Side-chain changes in a minibinder against RecU

The target is the Holliday junction resolvase RecU from Paenibacillus.

Target sequence: MSFANRGMAFENILDYSNQMYDMKGIAIINKRPTPVKVVRKTYGKVTEGYFEKSSTVDYDGVYQGRAIMFEAKSTDQKLRFDLSNLHSHQYDYLKKCHMAGGIAFLLVDFRKQRKMYLMPFLTLRSYVEASKNGGRKSIRIEDFDIHAYEVTSGRVPVDYLKAVDKIWFTEEATAAFEDSVLPFNQTPVLK

Starting minibinder sequence: MSRKEKRRKNKRNAENFLAMFPDTPNLNKAKDILLRLFRAVDRNDLASYRKAADELRELVKGFTAEERFIVVMFLRQMRKLARVR

Folding the sequences together gives this model.
Amino acid sequence: MSFANRGMAFENILDYSNQMYDMKGIAIINKRPTPVKVVRKTYGKVTEGYFEKSSTVDYDGVYQGRAIMFEAKSTDQKLRFDLSNLHSHQYDYLKKCHMAGGIAFLLVDFRKQRKMYLMPFLTLRSYVEASKNGGRKSIRIEDFDIHAYEVTSGRVPVDYLKAVDKIWFTEEATAAFEDSVLPFNQTPVLK
Amino acid sequence: MSRKEKRRKNKRNAENFLAMFPDTPNLNKAKDILLRLFRAVDRNDLASYRKAADELRELVKGFTAEERFIVVMFLRQMRKLARVR
């Protein structure tokens, strides 16, 4: 797996994965363009501008009739994801998607650990609210192991829709619940 | 570490997990049942476990997908802690 390059490499492999979802007829998911603030125009063309907020990375699309919106972040930190990496407008966007009944999540690449996680919005909300009330300003990698879903390769190099299936689609979610609630003296059948 | 100290540590870990649950009416209702499941595992009490599991099964029918996922992650952690003791 070649997640060696910083956010550019992660963003590129994610874009490639989204292209493969499209080619395979699985989903239509695209990166939203970064807004440009116009400073000068000459003859109707932008001749001077700058990018607003360099860390704005938004993905949205449709999967099996459901709207999907997510933020993708890469970090060089080995042990934690700093919440400052998720800007308030990105969080608010995920919140709006969630409140409208869409599938909203944060996708985090721990580059140096070669681990990637999908954290659903509802879980992310708990960490953001705790940080606003005097709590930790970061999410530890252990918390991703416990409260999120690890993303690996599959149908595509970054198969995050496998995690979406397990979390949001009833058949797979029901099977996961029943397996987890089995009497503690029984070995789970799935996973 | 003594068995009593491990039990106290495991109980604190479960309570900390539940404290990070999102604040929803459904998840708040689940917390007491989840603690009963945890205590049943800690006491090796299969009858109490089955009763609490049945109550949880009925309760989660009304949960959103994300709420159910949060419960699943607690159950997986609870089972992991039980195997390590």

However plausible they look, all the structures and binding effects described here are computed predictions, not measurements.

The first mutant carries Phe17→Tyr, which, according to the prediction, makes the binder no better or worse at holding the target. In the binder's first helix, Phe17 rests against the target's Ile146 and His147, and tyrosine does the same. The ring the two share seems to supply the contact, while the added hydroxyl finds no partner on the target. The starting sequence remains the working design.

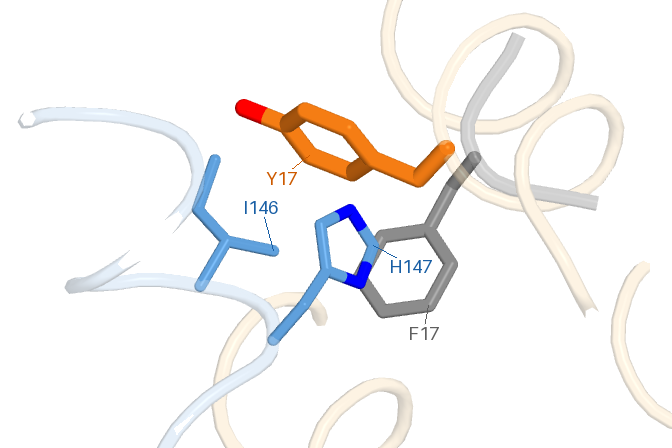
Phe17→Tyr beside the target's Ile146 and His147, with the old side chain in gray, the new one in orange and target residues in blue. Dashes in these pictures mark polar contacts in a single prediction; some don't hold up in repeat predictions, and the text doesn't count them.

The binder bearing Tyr49→Trp is predicted to engage the target more tightly than the working design does. Tyr49, in the third helix, hydrogen-bonds to the backbone of the target's Val181 and Leu182 and lies along the stretch from Val181 to Phe184. Tryptophan, also a hydrogen-bond donor, keeps those bonds and most of that contact, though not Pro183. Nearby, the binder's Asn44, Leu46 and Ala53 gain contacts with the target's Phe184, Asn185 and Val181, respectively, while the binder's Leu75 loses some of its own. The larger ring may help this target segment settle against the binder. Trp49 enters the working design.

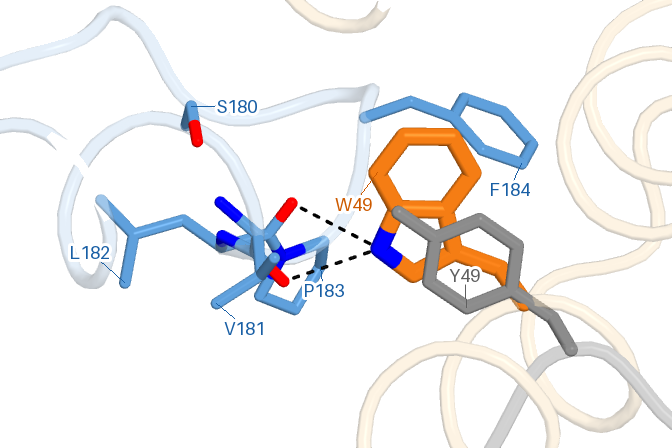
Tyr49→Trp with the target segment from Ser180 to Phe184.

When you put Met73→Gln into the binder, predicted affinity for the target holds. Met73, in the fourth helix, touches the target's His147, whereas glutamine hydrogen-bonds to the backbone of the target's Ile146 and Ala148. A polar group must shed water to form such bonds, which may be why the trade comes out about even. The working design keeps Met73.

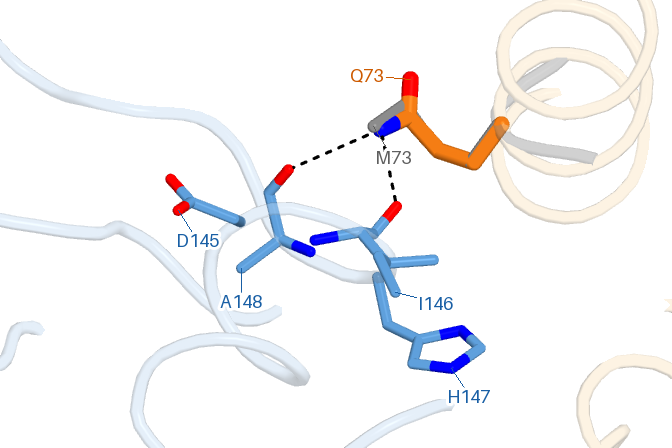
Met73→Gln with the target's Asp145, Ile146, His147 and Ala148.

In the prediction, Trp49→Met makes the binder better at holding the target. Methionine gives up the backbone hydrogen bonds and retains only the contact with the target's Phe184, and the binder's Asn44 and Leu46 also lose contacts in that region. The gains lie farther away, where the binder's Asn13 and Met20 reach the target's Ile146 and Ala130, and the binder's Asp23 forms a backbone hydrogen bond with the target's Arg125. The local contacts do not explain the improvement, although a flexible side chain might let the rest of the binder seat differently. Met49 is carried forward.

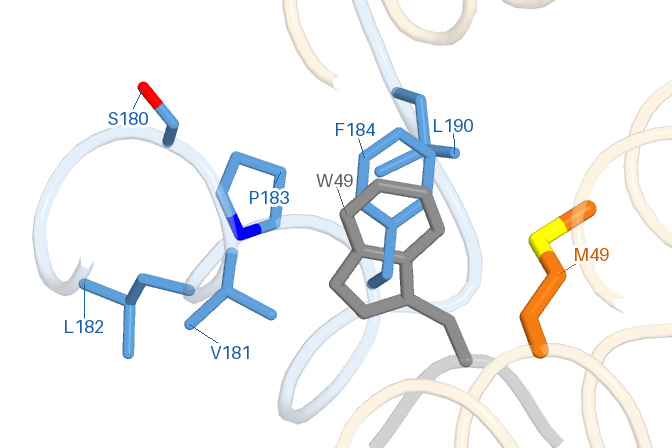
Trp49→Met with the target's Ser180 to Phe184 and Leu190.

The mutant bearing Arg50→Met is expected to engage the target less tightly than the working design does. Arg50, in the third helix, shares a backbone-to-backbone hydrogen bond with the target's Phe184. With methionine, that bond gives way to a contact with the neighbouring Asn185. The binder's Asn13 and Phe17 also lose their hold on the target's Ile146 and His147 patch, though its Met73 and Phe74 pick up His147. Since methionine has the same backbone groups as arginine, the effect is probably indirect, through how the chains sit together. Arg50 stays.

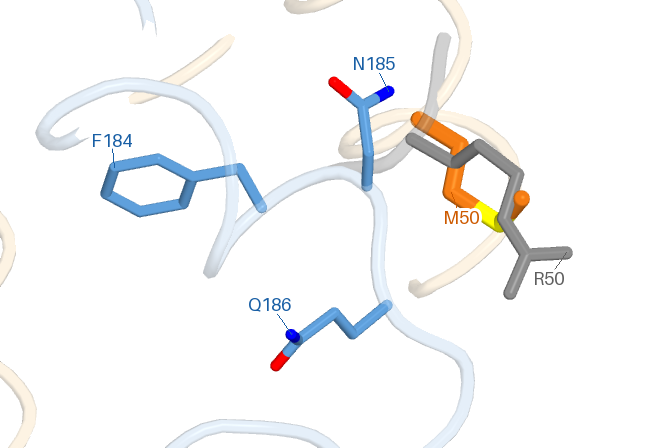
Arg50→Met near the target's Phe184, Asn185 and Gln186.

When you introduce Asn13→Met/Ala65→Trp, computed affinity for the target falls. In the first helix, Asn13 touches the target's Ile146, but methionine finds no lasting partner. In the fourth helix, Ala65 sits against the target's Trp168, and tryptophan spreads onto His98, Leu122 and Ile167 as well. The binder shifts on the target, and its Met20 loses a backbone hydrogen bond to the target's Ser126 and a contact with Tyr127. The bulky ring may gain its contacts by displacing others, but the two changes cannot be judged separately. Neither is kept.

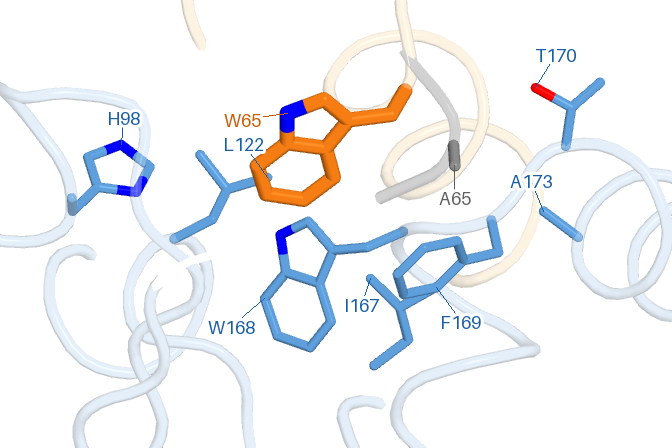
Ala65→Trp amid target residues including His98, Leu122, Ile167 and Trp168.

According to the prediction, Met49→Trp/Arg68→Ile improves the binder's hold on the target. Trp49 restores the hydrogen bonds to the backbone of the target's Val181 and Leu182, and the binder's Leu46 again lies along the target's Pro183 to Asn185, while the distant contacts that came with Met49 disappear. In the fourth helix, Arg68 hydrogen-bonds to the target's Thr174, whereas isoleucine nestles against Ala173 and Phe177, a nonpolar face of the same target helix.

This mutant differs from the earlier Trp49 design only at position 68, and it outranks the Met49 design that displaced that one. The comparison points to Ile68 as the useful change, plausibly because a branched hydrocarbon suits that face. Both changes enter the working design.

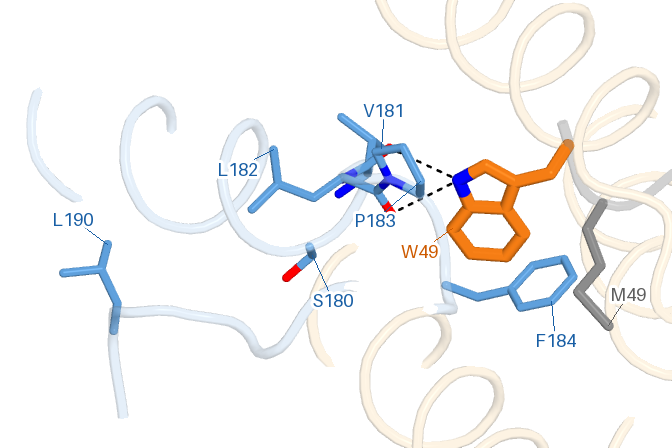
Met49→Trp with the target's Ser180 to Phe184 and Leu190.

The binder bearing Leu75→Trp is modelled as engaging the target less tightly than the working design does. Leu75, in the fourth helix, contacts the target's Phe177 and Ser180. Tryptophan hydrogen-bonds to the Ser180 backbone and touches Val181, but leaves Phe177. Meanwhile, the binder's Trp49 loses its bond to the target's Val181, and the binder's Leu46 slips off the target's Pro183 and Asn185. A second large ring may crowd this region, at a cost that gains elsewhere do not repay. Leu75 is retained.

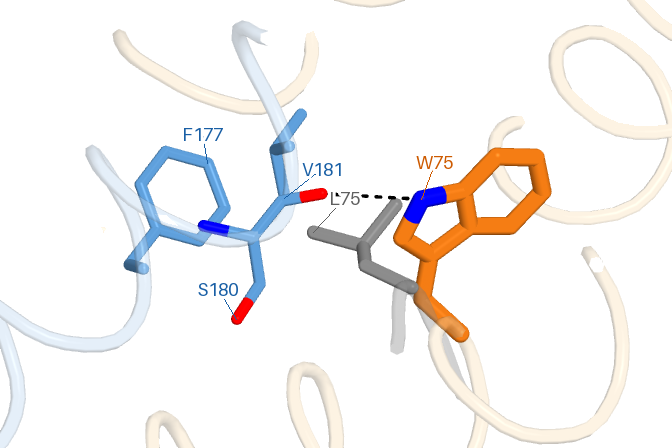
Leu75→Trp beside the target's Phe177, Ser180 and Val181.

With Arg50→Ile/Arg79→Asn in the binder, predicted affinity drops. Arg50 now only grazes the target's Pro183, and isolcine's position holds no steady contact. Arg79, in the fourth helix, has much more to lose: it hydrogen-bonds to the backbone of the target's Ser180, Leu182, Pro183 and Gln186 and leans on Pro188. Arginine's long reach and multiple donors suit a loop with exposed carbonyls, and the short asparagine keeps only the Ser180 bond. That loss is a likely cause, although the pair does not isolate it. Both arginines stay.

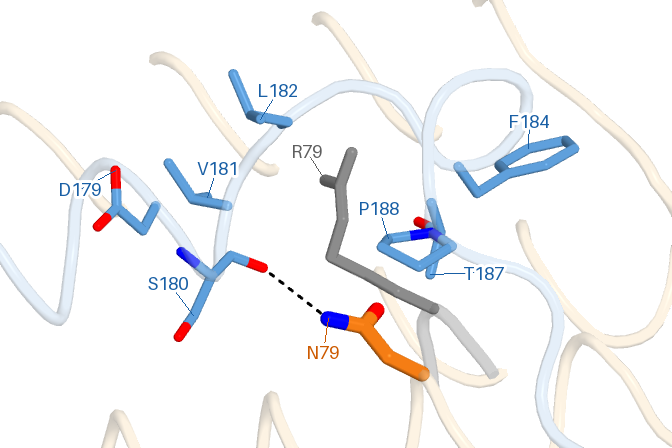
Arg79→Asn with target residues including Ser180, Leu182, Phe184 and Pro188.

The prediction is that Ala53→His makes the binder far worse at holding the target. Ala53, a turn along the third helix from Trp49, meets the target's Val181. Histidine still touches that valine, but Trp49 loses its hydrogen bond to it, and the binder's Leu46 parts from the target's Pro183 and Asn185. There seems to be room here for a methyl group, while a polar ring disturbs the neighbours. The working design keeps Ala53.

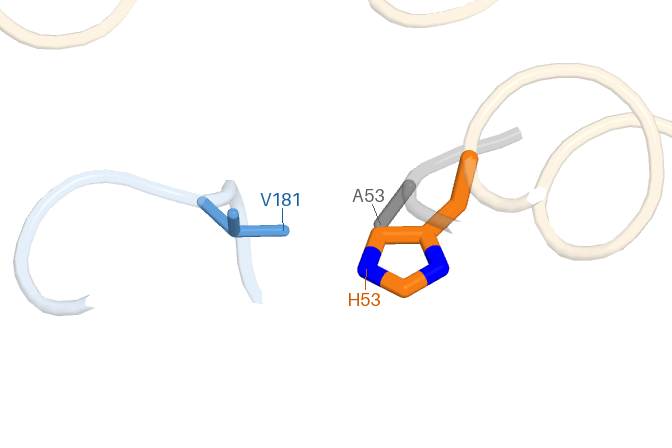
Ala53→His next to the target's Val181.

The mutant bearing Ala65→Met/Arg79→Tyr is predicted to engage the target far less tightly than the working design does. Ala65 touches the target's Trp168 and Phe169, but methionine, despite its length, keeps only Trp168. Tyrosine at position 79 holds on to the target's Ser180 alone, giving up arginine's bonds along the loop, and the binder's Ala82 loses the target's Phe184. A rigid ring with a single hydroxyl is probably a poor substitute for arginine's spread of donors, though either change could contribute to the fall. Neither is carried forward.

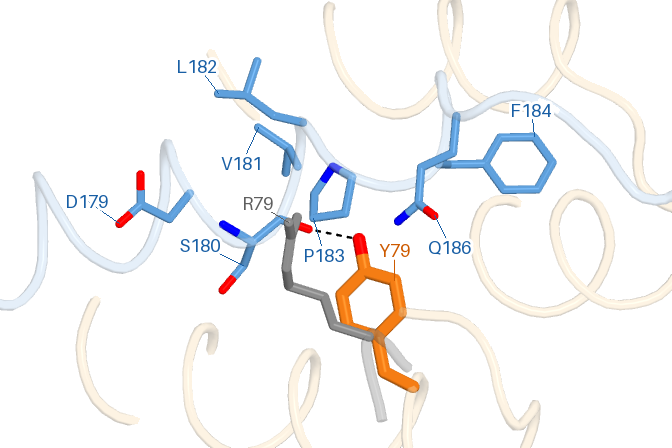
Arg79→Tyr with the target's Asp179 to Phe184 and Gln186.

When you put Ala53→Asp into the binder, modelled affinity falls. Aspartate makes only glancing contact with the target's Val181, where alanine sits closely. The binder's Val41 and Leu46 lose contacts along the target's Pro183 to Asn185, while its Leu37, Leu75 and Met78 gain the target's Leu182, suggesting that the loop rearranges. As with histidine, a larger and more polar side chain appears ill suited to facing a valine. Ala53 again stays.

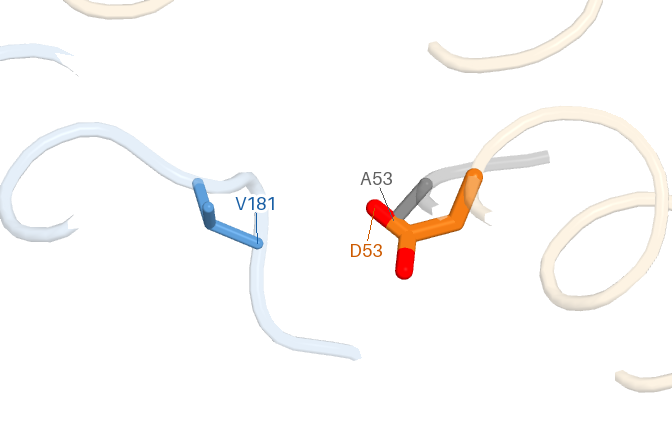
Ala53→Asp next to the target's Val181.

According to the prediction, Leu75→Val leaves the binder about as good at holding the target as before. Valine keeps the contact with the target's Ser180 but no longer reaches Phe177. Elsewhere the effects are mixed: the binder's Ile68 also loses the target's Phe177, while the binder's Met20, Asp23 and Asn44 gain contacts. Position 75 seems to tolerate a smaller aliphatic side chain more readily than a bulky ring. The working design retains Leu75.

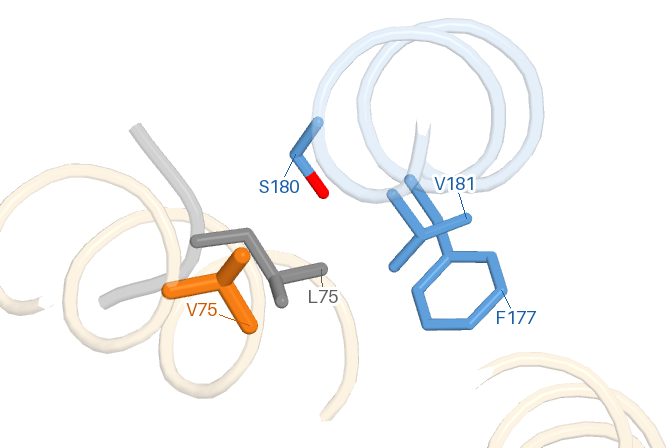
Leu75→Val beside the target's Phe177, Ser180 and Val181.

The binder bearing Phe69→Met is expected to engage the target about as tightly as the working design does. Phe69, in the fourth helix, lies among the target's Pro120, Tyr149 and Ile167. Methionine keeps Ile167 and turns toward Ala173 and Ala176, while the binder's Met73 takes over the contact with the target's Tyr149. One set of largely nonpolar contacts apparently stands in for another. Phe69 remains.

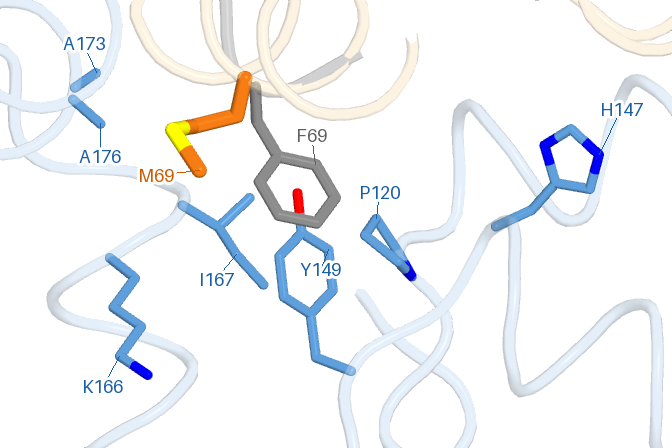
Phe69→Met among target residues including Pro120, Tyr149, Ile167, Ala173 and Ala176.

When you introduce Pro22→Phe, computed affinity holds. Pro22, in the loop after the binder's first helix, touches the target's Leu122, whereas phenylalanine has no consistent contact. The adjacent binder residue, Phe21, gains the target's Thr123, Ser126 and Tyr127, which may offset this and other losses. The working design keeps Pro22.

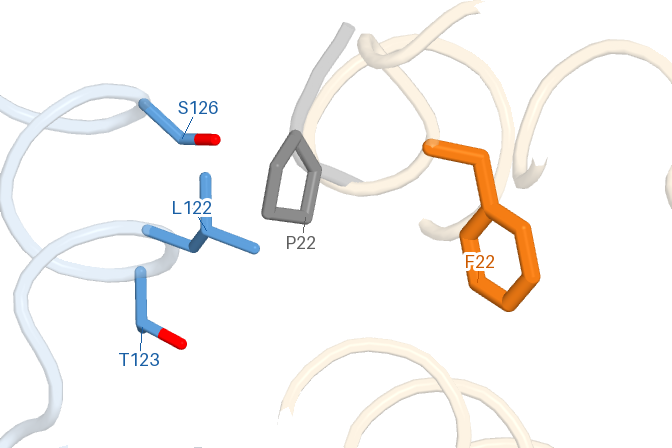
Pro22→Phe near the target's Leu122, Thr123 and Ser126.

In the prediction, Phe21→Leu makes the binder better at holding the target. In this same loop, both side chains merely brush the target's Ser126, so direct contact does not explain the gain. The binder's Asn13, Met20 and Asp23 regain their contacts with the target's Ile146, Ala130 and Arg125, respectively, while the binder's Ala53 and Arg57 lose some packing. Leucine may let the loop and first helix settle more favorably. Leu21 joins the working design.

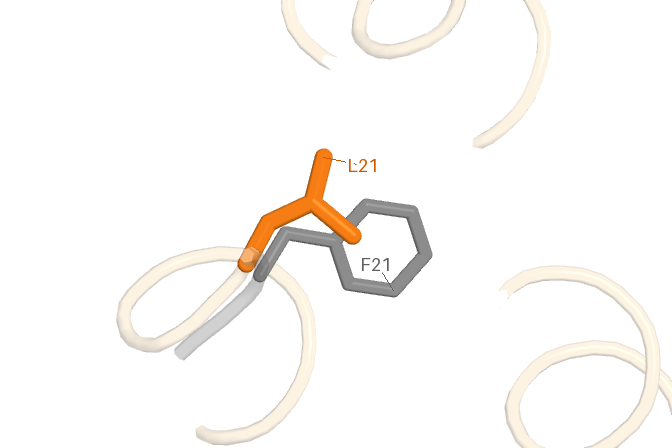
Phe21→Leu, with no target residue close enough to be drawn.

The best design overall carries Phe21→Leu/Tyr49→Trp/Arg68→Ile. It is predicted to bind far better than the starting design, and its interface is modelled with confidence.

Final sequence: MSRKEKRRKNKRNAENFLAMLPDTPNLNKAKDILLRLFRAVDRNDLASWRKAADELRELVKGFTAEEIFIVVMFLRQMRKLARVR

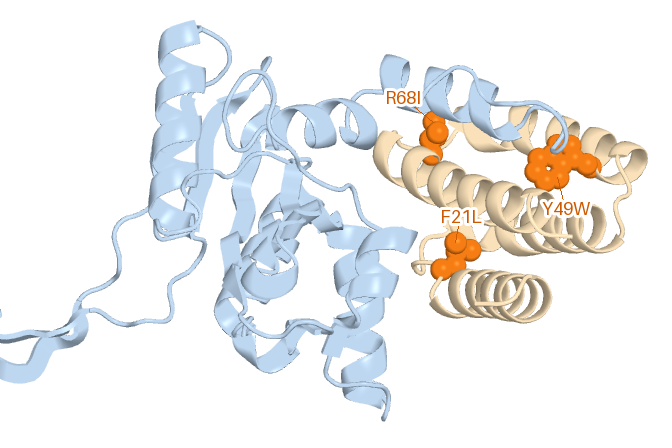
The whole final complex, with the target in pale blue, the binder in pale orange and side chains that differ from the start as orange spheres.

Against this target, the predictions favor nonpolar side chains around the target's Phe177, supplied by the binder's Leu56, Val60, Ile68, Val71, Val72 and Leu75, with isoleucine preferred to arginine at 68. Along the target's Ser180 to Pro188, they favor backbone hydrogen bonds from the binder's Arg79, though it is only replaced in paired changes, and nonpolar cover for the target's Phe184 from binder positions 41, 46 and 49. Tryptophan and methionine both serve better than tyrosine at 49, so a hydrogen bond there appears optional. Elsewhere, the binder's Glu66 bonds to the target backbone at Phe121 and Leu122, position 69 accepts phenylalanine or methionine, position 17 accepts either aromatic ring tried, and leucine is preferred to phenylalanine at 21.

The predictions disfavor larger polar residues at binder position 53, tryptophan at 75 and methionine at 50, as well as the paired changes that enlarge Ala65 or remove Arg79. They tend to penalize added bulk when it costs neighbouring residues their hold on the target.